Interviewer: The target is a nucleoside phosphorylase domain-containing protein from Thermosulfurimonas, and the binder is a nanobody.

Target sequence: MLLENLVAAGVREVWVWGWCGSLREELSPGTILVPEKALSAEGTSAYYLPGTRALFPEPELVALWKKLLSRVPVRSFSGTVVSTDAPYREDESFRRRFRKQALAVDMECSALFAAAQKLGIKLAAALLVTDRLSPEGHETLPPSVRRKIFETLLPAFRRIMQEGPGPETARAPKTT

Starting nanobody: EVQLVESGGGLVQAGGSLRLSCVASGIILSDRFMAWYRQPPGNERDWVATIIDKVTNYADSVKGRFTVSRDNAKNTLYLQMNSLEPEDTATYYCWDLDRKIWGQGTLVTVSS

This is the structural model for those sequences.
Amino acid sequence: MLLENLVAAGVREVWVWGWCGSLREELSPGTILVPEKALSAEGTSAYYLPGTRALFPEPELVALWKKLLSRVPVRSFSGTVVSTDAPYREDESFRRRFRKQALAVDMECSALFAAAQKLGIKLAAALLVTDRLSPEGHETLPPSVRRKIFETLLPAFRRIMQEGPGPETARAPKTT
Amino acid sequence: EVQLVESGGGLVQAGGSLRLSCVASGIILSDRFMAWYRQPPGNERDWVATIIDKVTNYADSVKGRFTVSRDNAKNTLYLQMNSLEPEDTATYYCWDLDRKIWGQGTLVTVSS
């Protein structure tokens, strides 16, 4: 598993960037969700995770994700995600079952949170909302927009972590 | 040289509307991560709205009242501000996050 290789290399904190589908009308594509809890919801989970349905990220890293996101020009939310192996089976019955319990659906968070807990790694995630089903149809972000958001935000996150808050370009010289 | 120039600010009564413009030169806006910020008198700059391609996001304080849009033919970013309140008084800036460039700002004053 990838996390086991990171532990062997001495990594003790992992910041995850991923994608999710919205289960809530207010959670529009292009916003970012910071999971505080992941529900394990898949057809085979009863065989492998009996009695364990909720997995949790490291609370300190969740708080840091929220602080980081408050300093960039994106709308963000925090809350519960439901993780499934098969997003193609996110039909109306799945959505009805989980939309009161979770803001969004992904494929990775419950497994990542469980593995991080087992390995003693501090781990938290931020998920870009890439799709939402509404009465008007299915909204999706094109892959090029998903990449643009990531490529734009990553350098900003690094700067904020190194320098603290403040409008960087108010003091910087003009670019060519 | 890359420049962003805001315009359209002014004095307006509460409940009124204004449309701000941000004209870009030296860059093409159509594919850029653009935002509007505002700086109320004596305060720090606050995020207002963002546009990436066709995707828009708004701060809670302006959602439903403000609309960001882009005219690719004129290389111009717009902020339509409706139902203005005195708390919207600020200097408004457009921002190109990719190049970290601010415009010069345009002052909006909302009288009660």

Where do they meet?

Designer: On a patch of target helices and neighbouring loops, around target P73, R75 and T152. Nothing here is measured in a lab: both the structures and the outcomes are computed predictions. Numbering runs sequentially along each chain, not by an antibody scheme.

Interviewer: Does predicted binding rise after D98Q, in CDR3?

Designer: No, it falls. The aspartate only grazes target T152, and the glutamine mutant cannot be placed reliably, so contacts offer no explanation. The starting design remains the current lead.

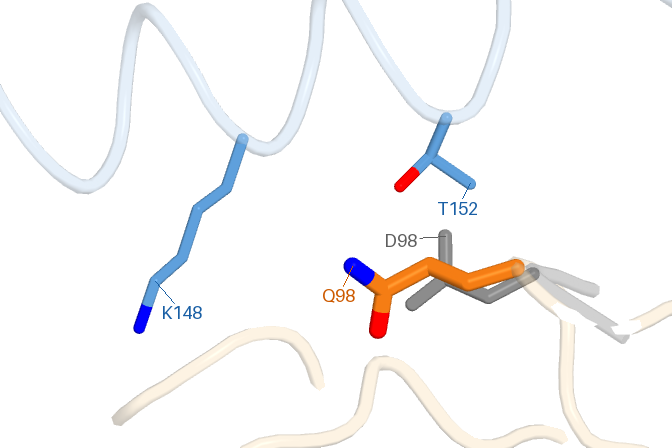
D98Q near target K148 and T152, with the old side chain gray, the new one orange and target residues blue. Each close-up shows one of several predicted models, with close polar atoms joined by dashes; the text counts only contacts that most of the models share.

Interviewer: How would you sort D98E: stronger binder, weaker binder or no change?

Designer: A far stronger binder, as predicted. Glutamate forms a salt bridge with target K148 and rests against T152. Its extra methylene probably brings the negative charge within reach of the lysine. This mutant becomes the current lead.

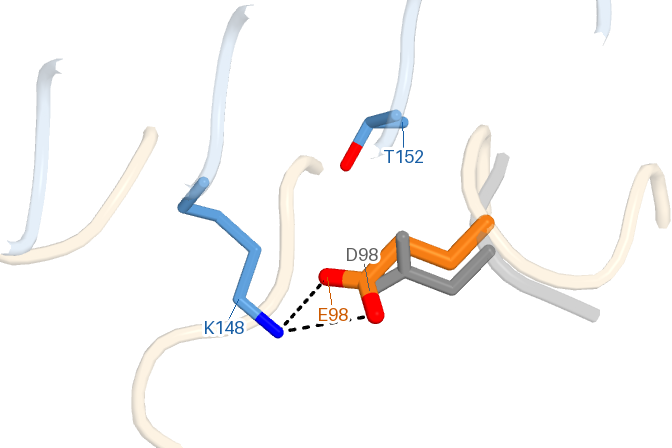
D98E with target K148 and T152.

Interviewer: Is N57Q, in CDR2, bad news for binding?

Designer: No, the prediction is good news. Asparagine skims target S28 through T31, whereas the longer glutamine hydrogen-bonds to the backbone of target G30 and R75 and lies against R75. Binder Y58 also gains a backbone hydrogen bond to that arginine. These bonds plausibly anchor CDR2, and the edit is kept.

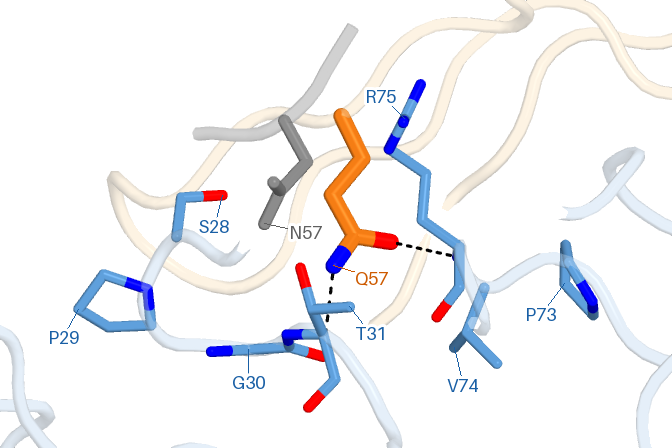
N57Q with target S28 through T31 and P73 through R75.

Interviewer: Do D53M in CDR2 and E98L together make the nanobody stick better?

Designer: No, predicted binding is far worse. Methionine keeps the contact with target V145 and adds K148, but leucine gives up the K148 salt bridge and hardly reaches the target. That loss may contribute, though neither edit is tested alone. Both are dropped.

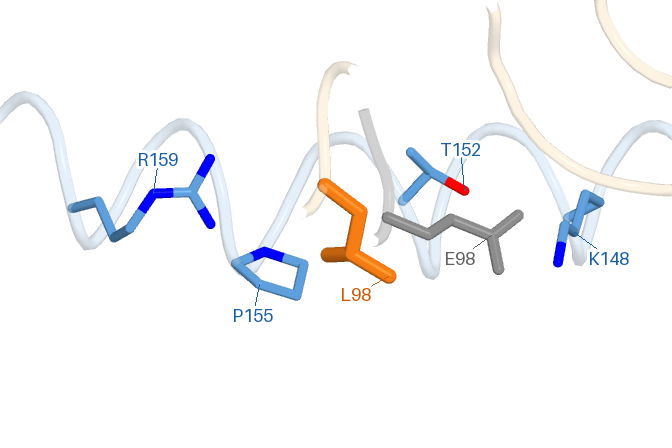
E98L with target K148, T152, P155 and R159.

Interviewer: Does binding rise after D31S, in CDR1?

Designer: No, it is predicted to stay flat. Either side chain only brushes target K148 here, so little changes. The current lead keeps D31.

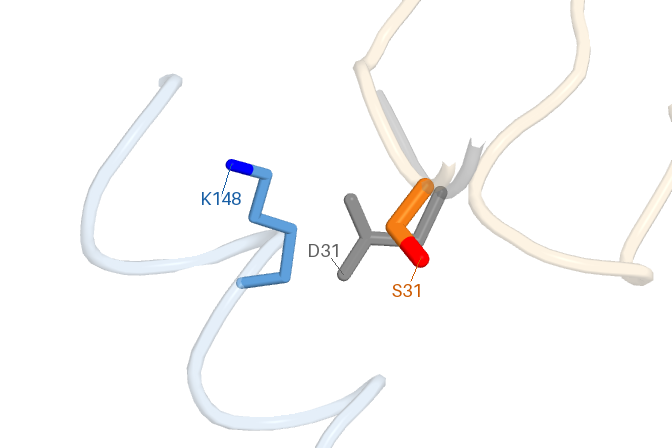
D31S with target K148.

Interviewer: Is the I52W mutant, edited in CDR2, stronger, weaker or unchanged?

Designer: Weaker, in the prediction. Isoleucine sits against V145, K148 and I149 on a target helix. Tryptophan retains V145 and I149 but trades K148 for target G30. Its broad ring may fit this spot poorly, and the edit is dropped.

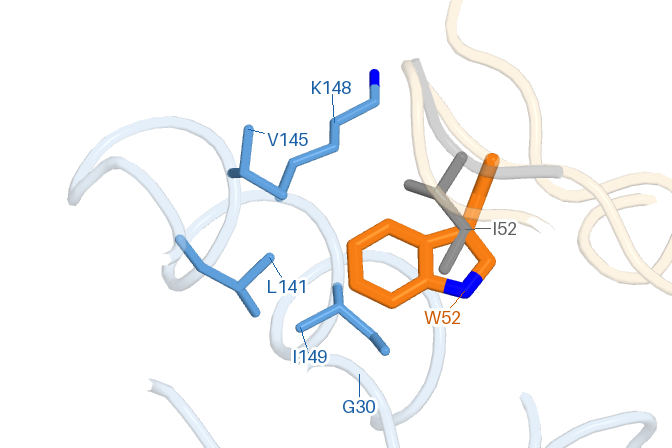
I52W with target G30, L141, V145, K148 and I149.

Interviewer: Is L97F, in CDR3, bad news?

Designer: Neither good nor bad for predicted binding. Both residues contact target P73 and T152, while the ring adds V72, L153 and A156 and loses E168. Touching more hydrophobic surface brings no evident benefit, so leucine stays.

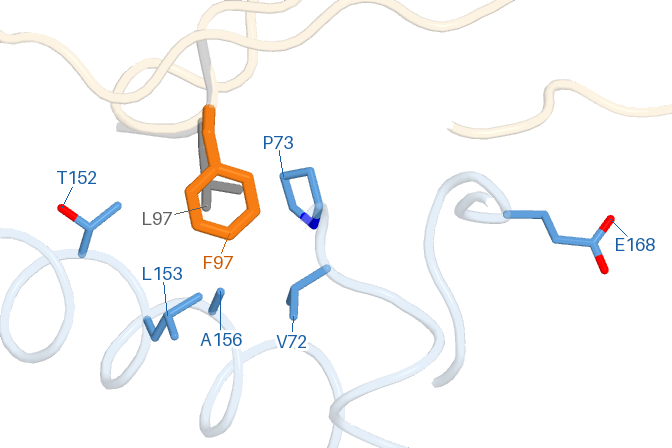
L97F with target V72, P73, T152, L153, A156 and E168.

Interviewer: Does pairing I52V with K100D, in CDR3, improve the grip?

Designer: Yes, predicted binding improves. Valine keeps isoleucine's contacts with target V145, K148 and I149. Binder K100 puts a positive charge beside target R159, and aspartate turns that likely repulsion into a salt bridge. The charge reversal is a plausible cause, but no mutant separates the edits. Both enter the current lead.

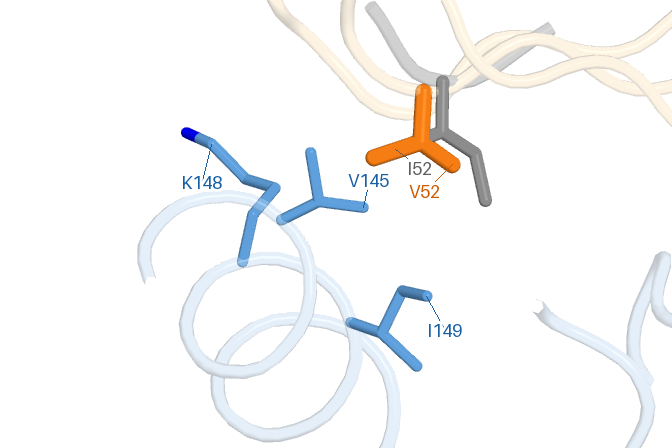
I52V with target V145, K148 and I149.

Interviewer: Does binding go up with D53E?

Designer: No, it stays level in the prediction. Glutamate preserves the contact with target V145 and adds a hydrogen bond to S144. That bond may merely replace one to water. The edit is not kept.

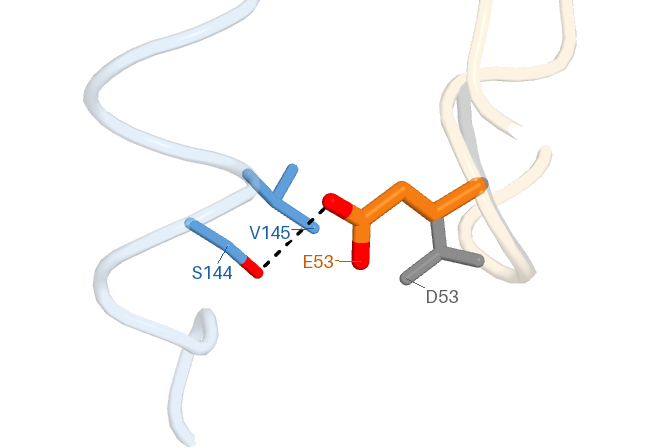
D53E with target S144 and V145.

Interviewer: Where does E98M belong: stronger, weaker or no change?

Designer: No change is predicted. In the current lead, E98 only grazes target K148, T152 and R159, and binder D31 now supplies the salt bridge to K148. Methionine, which leans on target T152, therefore has no bridge to break, perhaps explaining why it is tolerated here. E98 stays.

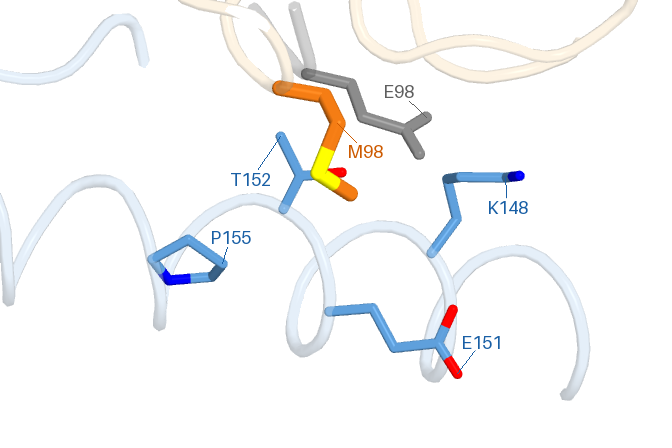
E98M with target K148, E151, T152 and P155.

Interviewer: Does V55L, in CDR2, spell trouble for binding?

Designer: No, its predicted effect is neutral. Leucine keeps the contact with target L141 and reaches V145, but binder V52 loses its own contact with V145. The two changes may cancel, and valine stays.

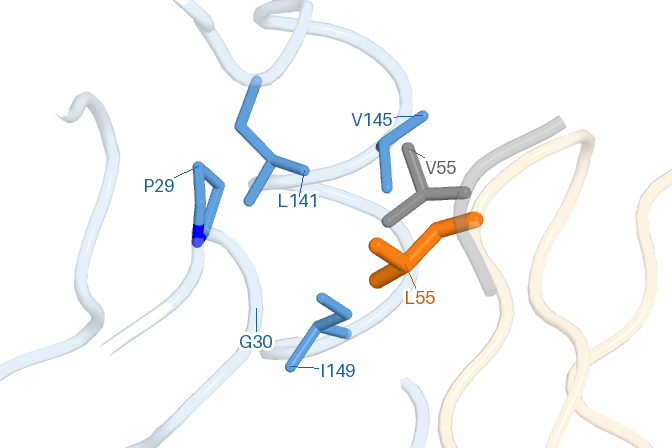
V55L with target P29, G30, L141, V145 and I149.

Interviewer: Does V52A make the nanobody hold on better?

Designer: No, modelled binding gets worse. Valine touches target V145, K148 and I149, while alanine seems too short to keep any stable contact. Binder F33 also loses target I149, and binder V55 loses target L141. The current lead stands.

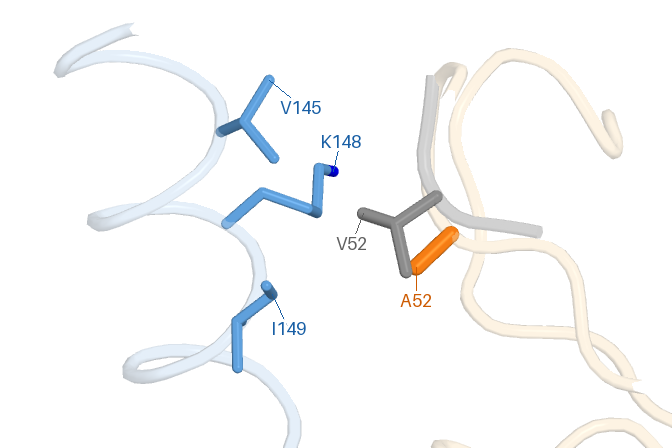
V52A with target V145, K148 and I149.

Interviewer: Does S30G, in CDR1, raise binding?

Designer: No, computed binding stays flat. Neither residue makes a lasting contact with the target, and serine is retained.

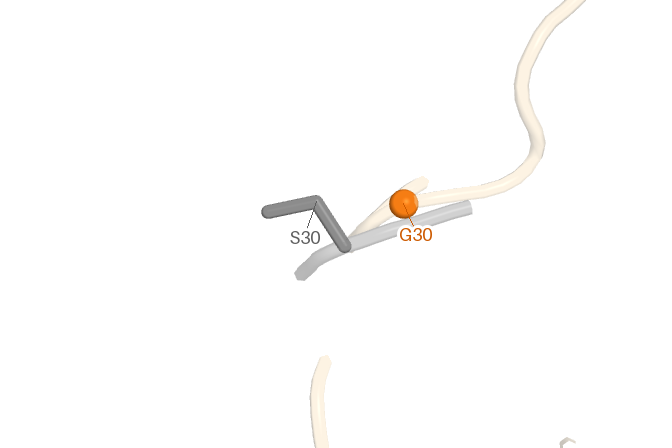
S30G, with no target residue close enough to draw.

Interviewer: How do you sort F33I, in CDR1, combined with D100Y?

Designer: As a weaker binder, by prediction. Phenylalanine spans target P73, V74, I149, T152 and L153, while isoleucine reaches only I149 and T152. Tyrosine lies against target R159 and T169 but cannot replace aspartate's salt bridge to R159. Either loss could matter, and both edits are dropped.

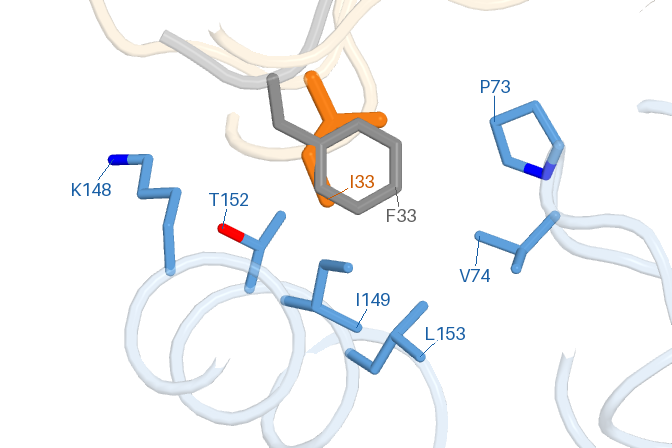
F33I with target P73, V74, K148, I149, T152 and L153.

Interviewer: Is F33W bad news for binding?

Designer: No, it is predicted to be neither good nor bad. Tryptophan covers the same target residues as phenylalanine and adds a hydrogen bond to the backbone of target P73. Either aromatic ring appears to serve, and F33 stays.

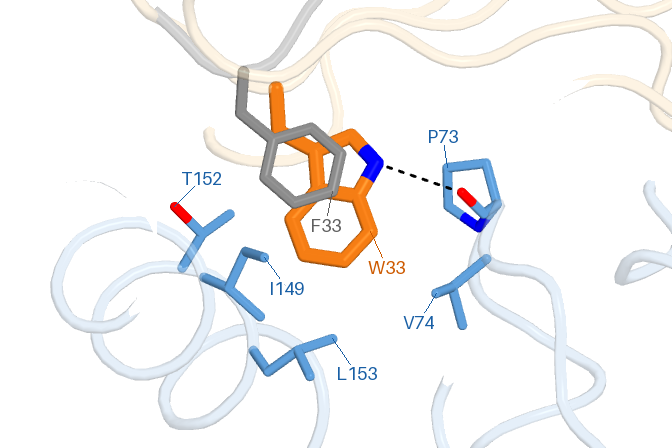
F33W with target P73, V74, I149, T152 and L153.

Interviewer: Does V52P help the nanobody stick?

Designer: No, predicted binding is far worse. Proline loses valine's hold on target V145, K148 and I149, and the salt bridge from binder D31 to target K148 disappears too. Proline restricts the backbone and lacks an amide hydrogen, so it may distort CDR2. Valine stays.

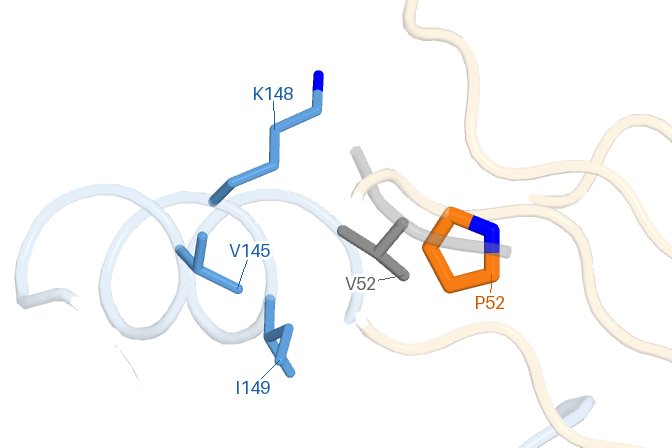
V52P with target V145, K148 and I149.

Interviewer: Which design is best overall?

Designer: The one carrying I52V, N57Q, D98E and K100D. It is predicted to bind far better than the start, with a confidently modelled interface.

Final sequence: EVQLVESGGGLVQAGGSLRLSCVASGIILSDRFMAWYRQPPGNERDWVATIVDKVTQYADSVKGRFTVSRDNAKNTLYLQMNSLEPEDTATYYCWDLERDIWGQGTLVTVSS

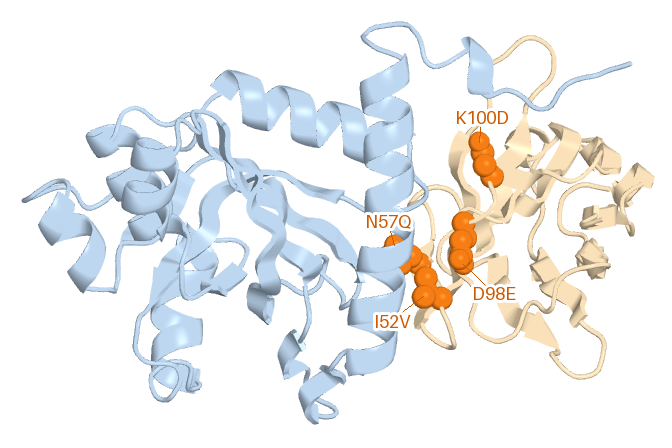
The final complex, with the target pale blue, the binder pale orange and the side chains changed from the start as orange spheres.

Interviewer: What does this target want from a binder?

Designer: The predictions favor a hydrophobic centre with matched polar contacts around it. At binder position 33, phenylalanine or tryptophan spans the target's P73 loop and the helix bearing I149. Binder position 52 suits a compact branched side chain, valine or isoleucine, against that helix. Binder Y37, W47, T50 and D60 also engage the target loop, though no edit tests them.

Around that centre, the favored design uses binder Q57 to reach the target backbone and D100 to pair with target R159, although D100's benefit is seen only alongside V52. It also places an acid by target K148. Glutamate at binder position 98 far outperforms aspartate, yet methionine does about as well once binder D31 holds that lysine.

The predictions argue against alanine, tryptophan and especially proline at binder position 52, against D98Q, and probably against a positive charge facing target R159. Extra contacts from larger side chains at binder positions 33, 53, 55 and 97 bring no clear predicted gain.